Designing a minibinder against the repressor CtsR

This site on the transcriptional repressor CtsR from Tissierellia poses a problem of mixed chemistry. Nonpolar side chains lie among charged groups and backbone atoms, so a binder must cover greasy surface without stranding polar groups that would otherwise bond to water. All structures and binding outcomes here are computed, not measured.

Target sequence: MAGLTSDIEKFLKALLENAQEGFVEIGRNDLATRFECSPSQINYVLSTRFTPYNGYLIESKRGGNGFIRIITIVEDEDDYINILLKFR

Starting binder, 94 residues: SYELMEEARDALLQAPDILAEVQGKDTEIAYKVVDLIRLLVKYIKLMRNGAPQEAIEETKKQIREVVDELAKFPSVRPNVEVLRKKVEKLLAVQ

Backbone model:
């Protein structure tokens, strides 16, 4: 396993854990540069690991140089994830 | 209780579906659905922990207000009405 997806996920989750407002904004190009990967690989991580069912909302600005905003829906994930996972 | 958690699961399964549908398309609706999810989780915690009735009733009021606001958006109204029925079943649990 190359671990790239896991490394990106881990980095973003660490940023979210330290965010006082429960969200982070980061440039898609900055992520691709940091991990020496393509924007497609960044989009893959976002679409598979940061979903509403996992407790996240992704907002992005169209128009080229847009930042992505990752929002943690609930602070106490245990209740949210346990409820949804038991029925999924 | 078992009934509380069963009704909570029914209601919470609907909200992420709406969010996934509007994500990236309508930020205002998406943030209102996030507000609703947060209130539902708060309500479930208040009920499980035996919180004062005043806190429970205030949270029910807030939940109904957000559902009413969401129902004003035609693009999600049919899904919101399904969600409303599940929410009202949840809020009726003793």

Every mutation is in the binder. Each variant is made from, and compared with, the current lead, which at first is the starting design.

Problem: What happens when Asp17 to Pro, in helix 1, joins Arg48 to Leu, in helix 2?

Solution: Predicted binding is essentially unchanged, so the lead stands. Asp17 hydrogen-bonds to target Tyr53, whereas proline rests against it. Arg48 only grazes target Asp79, and leucine finds no lasting partner. Neither original contact seems essential here.

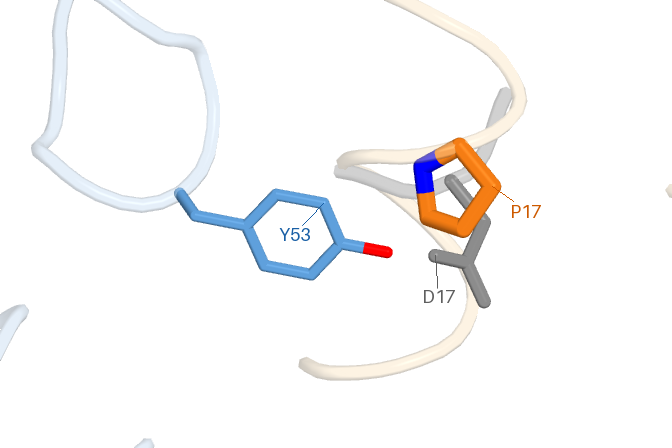
Asp17 to Pro beside target Tyr53, with the old side chain gray, the new one orange and target residues blue. Dashes in these pictures mark polar contacts in a single prediction; the text follows the consensus of the predictions, so the two can differ.

Problem: How does the binder fare with Arg38 to Ile and Lys45 to Tyr, both in helix 2?

Solution: It is far less likely to bind, by the model, and has no reliable placement. In the lead, Arg38 hydrogen-bonds to the backbone of target Thr72 and Ile73, and Lys45 forms a salt bridge with target Asp76. Isoleucine cannot make those bonds and tyrosine lacks the charge, so either loss could matter.

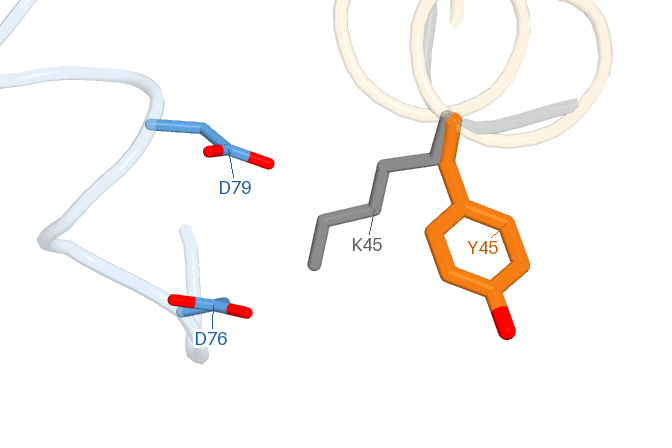
Lys45 to Tyr, overlaid on the earlier pose, near target Asp76 and Asp79.

Problem: What follows from Leu12 to Val and Gly24 to Asn in helix 1?

Solution: Predicted binding holds steady, and neither is kept. Valine preserves leucine's nonpolar contact with target Ile83 and also touches target Leu84. Asn24 adds a hydrogen bond to the backbone of target Ser60, without evident net benefit.

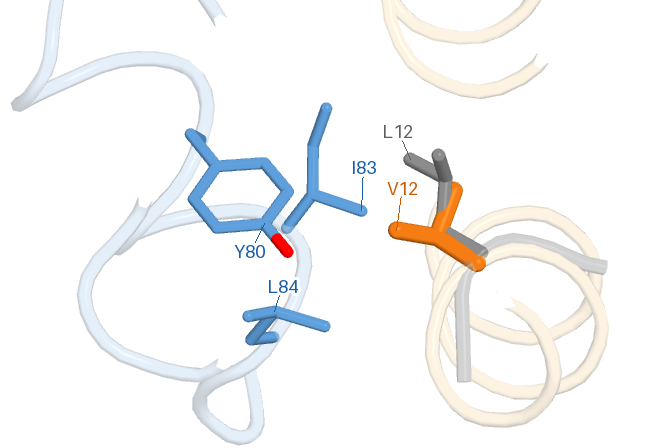
Leu12 to Val with target Tyr80, Ile83 and Leu84.

Problem: What is the effect of Asp17 to Glu with Ala30 to Pro, in helix 2?

Solution: The pair is expected to reduce affinity. Glu17 loses the bond to target Tyr53, and Pro30 hardly reaches target Leu57, which alanine covers. Binder Thr27 and Val34 also lose their bond to target Glu59 and contact with target Leu57, respectively, suggesting that proline distorts the helix.

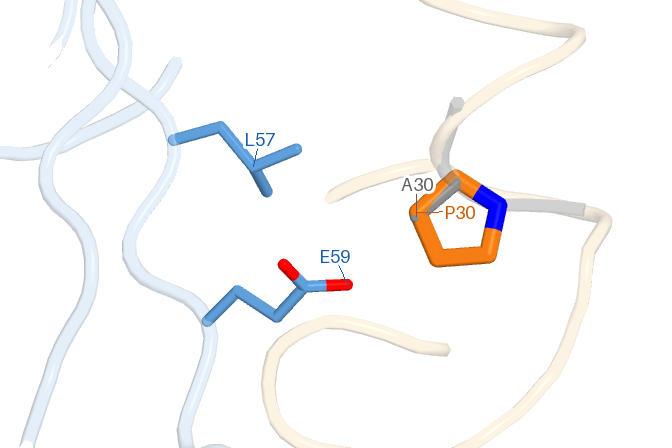
Ala30 to Pro near target Leu57 and Glu59.

Problem: What do Arg9 to Tyr, Pro16 to Trp and Tyr31 to Asp do together?

Solution: Predicted binding is sharply reduced, and no dependable complex emerges. In the lead, Arg9 lies against target Ile83 and Phe87, and Pro16 against target Pro52 and Tyr53. Tyr31 covers target Leu57, Glu59 and Ile71 and hydrogen-bonds to target Arg69. Tryptophan may crowd its site, while aspartate replaces a broad ring with a charge near an acid.

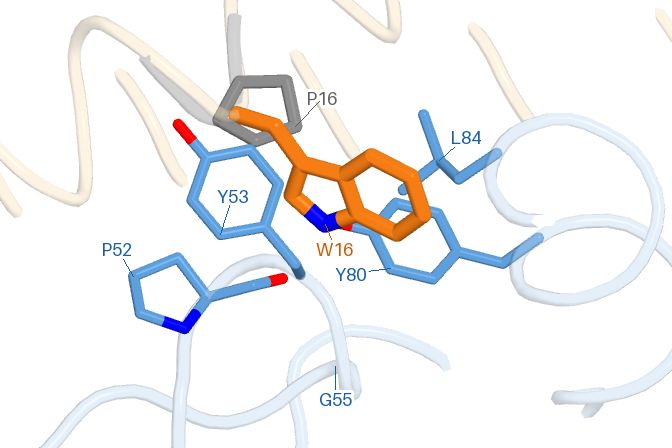
Pro16 to Trp, overlaid on the earlier pose, among target Pro52, Tyr53, Tyr80 and Leu84.

Problem: Does predicted binding shift with Leu19 to Phe, in helix 1, and Ile37 to Thr, in helix 2?

Solution: It is greatly reduced, leaving the binder's position uncertain. Leu19 normally meets target Pro52 and Leu57, and Ile37 meets target Ile73 and Tyr80. A bulkier ring and a smaller, polar threonine could each spoil this nonpolar fit.

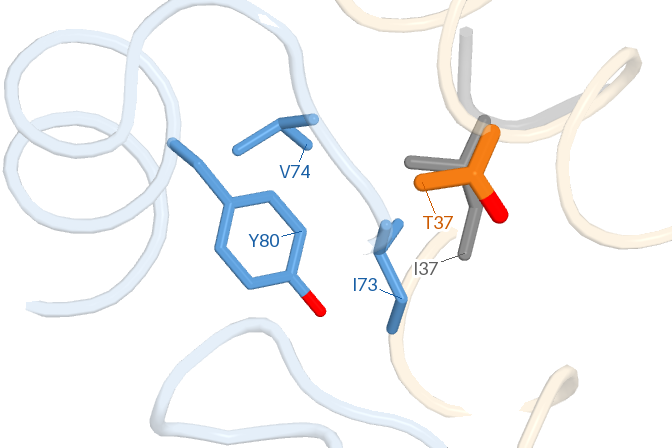
Ile37 to Thr near target Ile73, Val74 and Tyr80.

Problem: How do Leu12 to Val, Leu13 to Tyr and Ala30 to Ile combine?

Solution: They are expected to reduce affinity severely, and the model finds no convincing arrangement. Val12 is tolerated in an earlier variant, so suspicion falls on the enlargements. Tyr13 may not fit where leucine meets target Leu84 and Phe87, or Ile30 where alanine meets target Leu57.

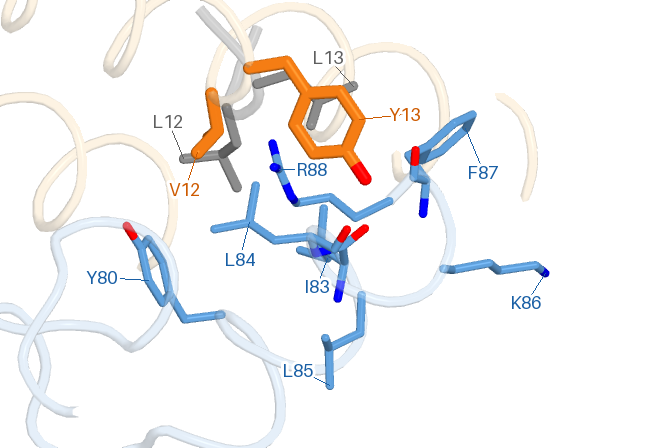
Leu13 to Tyr and Leu12 to Val, overlaid on the earlier pose, by target Ile83, Leu84 and Phe87.

Problem: What about Leu12 to Val with Lys45 to Arg?

Solution: Predicted binding is about the same, and the lead stays. Val12 again touches target Ile83 and Leu84. Arg45 keeps the positive charge and moves the salt bridge from target Asp76 to Asp79, so either acid appears to serve.

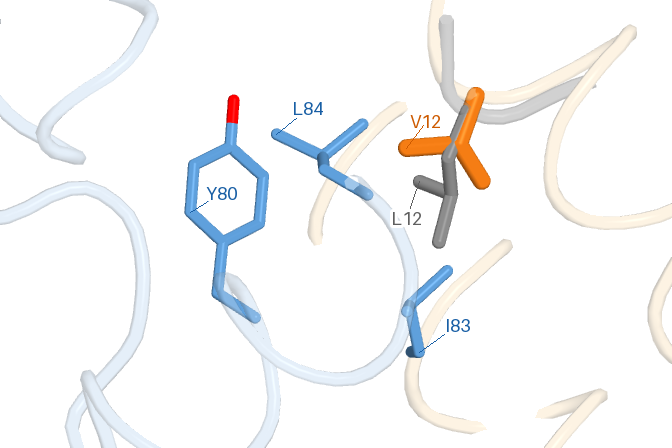
Leu12 to Val beside target Tyr80, Ile83 and Leu84.

Problem: What results from Thr27 to Lys and Arg38 to Val in helix 2?

Solution: This variant is less likely to bind, by the model. Lys27 still touches target Glu59 but loses threonine's hydrogen bond and brings positive charge near target Arg69. Val38 gives up arginine's backbone bonds and only brushes target Ile73 and Val74. Both changes plausibly contribute.

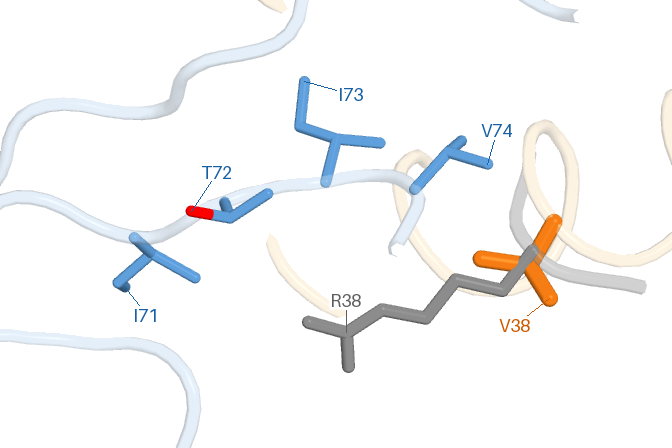
Arg38 to Val with target Ile71, Thr72, Ile73 and Val74.

Problem: Where do Arg9 to Leu, Arg38 to Gln and Arg48 to Pro leave the design?

Solution: Predicted binding is reduced. Leu9 keeps target Phe87 but trades Ile83 for Leu84. Gln38 bonds to the backbone of target Ile73 but not Thr72, only partly replacing arginine. Pro48 has no stable contact and may strain helix 2, where binder Val41 loses touch with target Val74.

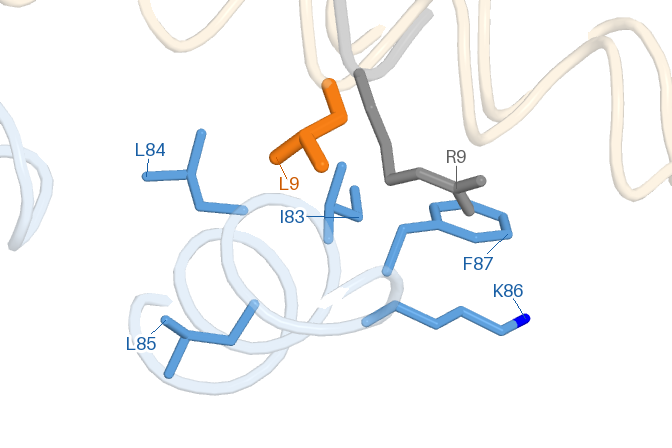
Arg9 to Leu near target Ile83, Leu84 and Phe87.

Problem: How does the model treat Leu19 to Ala with Arg38 to Asn?

Solution: The variant is much less likely to bind, and cannot be placed with confidence. Both side chains shrink. Alanine probably leaves a gap over target Pro52 and Leu57, and asparagine may fall short of the target backbone that arginine reaches.

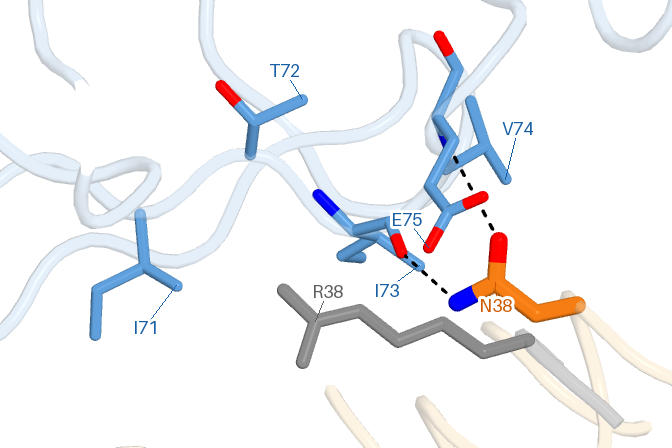
Arg38 to Asn near target Thr72, Ile73 and Val74.

Problem: What comes of Leu12 to Trp, Pro16 to Trp and Asp17 to Tyr?

Solution: The trio is expected to reduce affinity greatly, with no trustworthy binding geometry. Three large rings replace smaller side chains that meet target Ile83, Pro52 and Tyr53. Crowding along helix 1 is a reasonable inference, though no single mutation can be blamed.

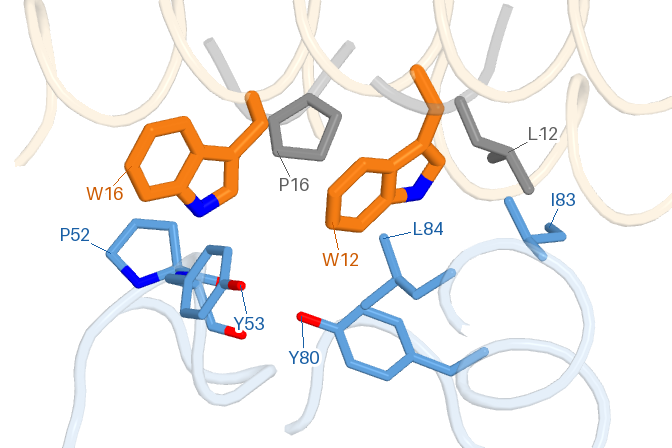
Pro16 to Trp and Leu12 to Trp among target Pro52, Tyr53, Tyr80 and Ile83.

Problem: What is the effect of Pro16 to Thr with Pro78 to Ala, in helix 4?

Solution: Predicted binding is greatly improved, and this variant becomes the current lead. Thr16 retains the contacts with target Pro52 and Tyr53 and adds a hydrogen bond to target Tyr80. Binder Leu12 gains contact with target Tyr80, and binder Leu19 with target Ile73.

A compact hydroxyl side chain seems to suit this spot better than tryptophan. Position 78 has no lasting target contact either way, but removing either proline could steady a helix, so the credit cannot be divided.

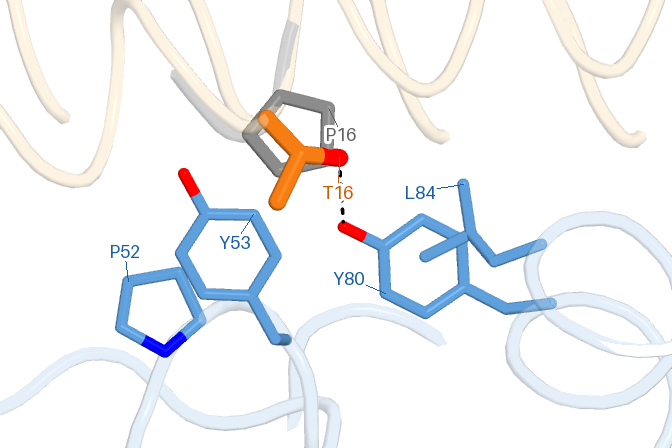
Pro16 to Thr with target Pro52, Tyr53, Tyr80 and Leu84.

Problem: How do Gly24 to Glu, Ala30 to Arg and Tyr31 to Ala affect this lead?

Solution: They are expected to reduce affinity sharply. Glu24 gains hydrogen bonds to target Ser60, and Arg30 one to the backbone of target Ile58. Ala31, however, loses all of tyrosine's contacts with target Leu57, Glu59, Arg69 and Ile71. The new bonds apparently cannot make up for the missing ring.

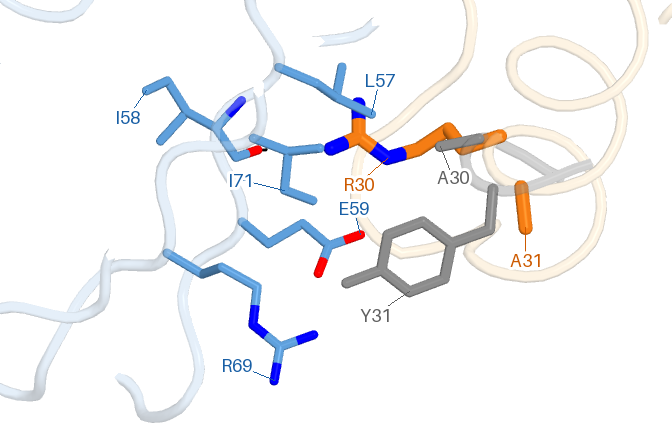
Tyr31 to Ala and Ala30 to Arg by target Leu57, Ile58, Glu59, Arg69 and Ile71.

Problem: What happens with Glu6 to Tyr and Gly24 to Tyr in helix 1, plus Val41 to Tyr in helix 2?

Solution: The set is expected to enhance affinity, and all three pass into the current lead. Val41 touches target Tyr80, whereas Tyr41 spreads across target Val74, Glu75, Asp79 and Ile83 and hydrogen-bonds to Asp79. Its ring and hydroxyl seem well matched to this mixed surface. Tyr24 settles against target Ile58 and may also help, while Tyr6, like glutamate, only skims target Phe87.

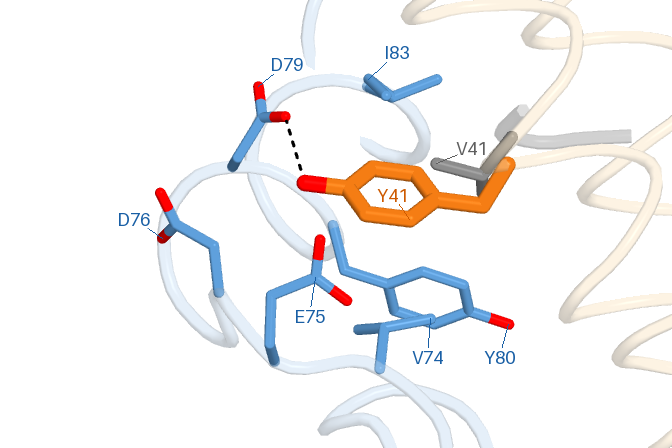
Val41 to Tyr among target Val74, Glu75, Asp79, Tyr80 and Ile83.

Problem: What do Leu19 to Ile, Thr27 to Glu and Lys45 to Ser do?

Solution: Predicted binding is heavily reduced. Ile19 still touches target Pro52, but Glu27 puts negative charge beside target Glu59, and Ser45 drops the salt bridge that lysine now makes with target Glu75. Binder Leu12 also loses target Ile83 and Leu84. A poorer charge match is a plausible cause.

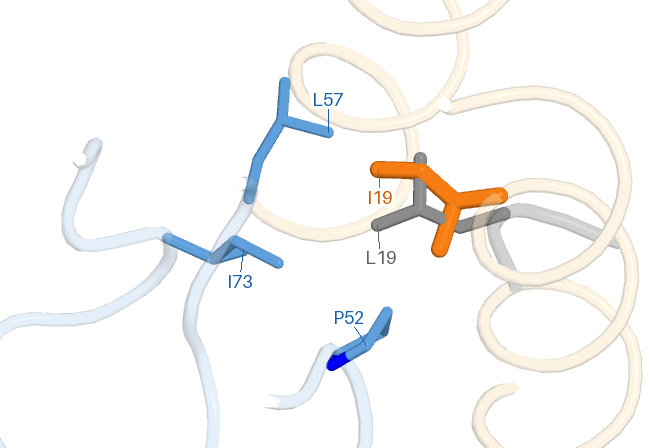
Leu19 to Ile near target Pro52, Leu57 and Ile73.

Problem: How does the lead respond to Tyr6 to Phe, Lys45 to Phe and Arg48 to Pro?

Solution: The variant is less likely to bind, by the model. Phe6 loses a marginal contact with target Phe87. Phe45 lies against target Asp79 and Ile83, but the salt bridges from Lys45 to target Glu75 and from Arg48 to target Asp79 both vanish. Nonpolar contact seems a poor exchange here, and proline may also disturb the helix.

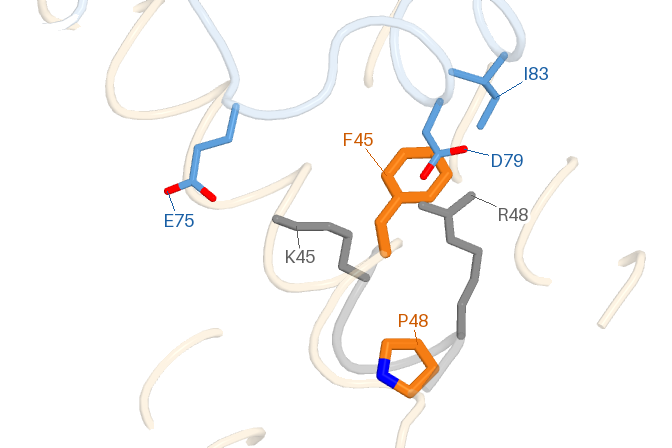
Lys45 to Phe and Arg48 to Pro with target Glu75, Asp79 and Ile83.

The best design overall carries Glu6 to Tyr, Pro16 to Thr, Gly24 to Tyr, Val41 to Tyr and Pro78 to Ala. Its interface is confidently modelled, and its predicted binding is far better than at the start.

Final sequence: SYELMYEARDALLQATDILAEVQYKDTEIAYKVVDLIRLLYKYIKLMRNGAPQEAIEETKKQIREVVDELAKFPSVRANVEVLRKKVEKLLAVQ

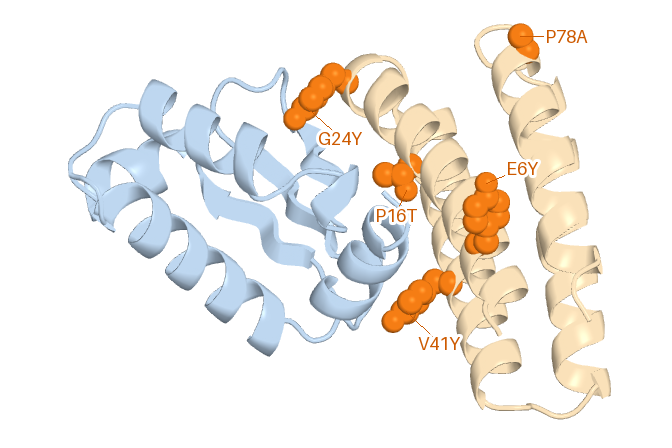
The final complex, with the target pale blue, the binder pale orange and side chains that differ from the start as orange spheres.

Because these mutations all come in groups, the lessons for each position are inferences. On binder helix 1, the predictions favor modest nonpolar side chains at 12, 13 and 19, facing target Pro52, Tyr53, Tyr80, Ile83 and Leu84, with a compact threonine at 16 bonding to target Tyr80. There appears to be room for tyrosine at 24, against target Ile58.

On helix 2, they favor Tyr31 over target Leu57 and Ile71, nonpolar Val34 and Ile37 against target Ile73, Arg38 reaching the target backbone, and Tyr41 bonding to target Asp79. Positive charge at 45, and in the later designs at 48, complements the target's acids. The predictions argue against large rings at 12, 13, 16 and 19, shortening 31 or 38, placing charge at 27, and introducing proline into helix 2.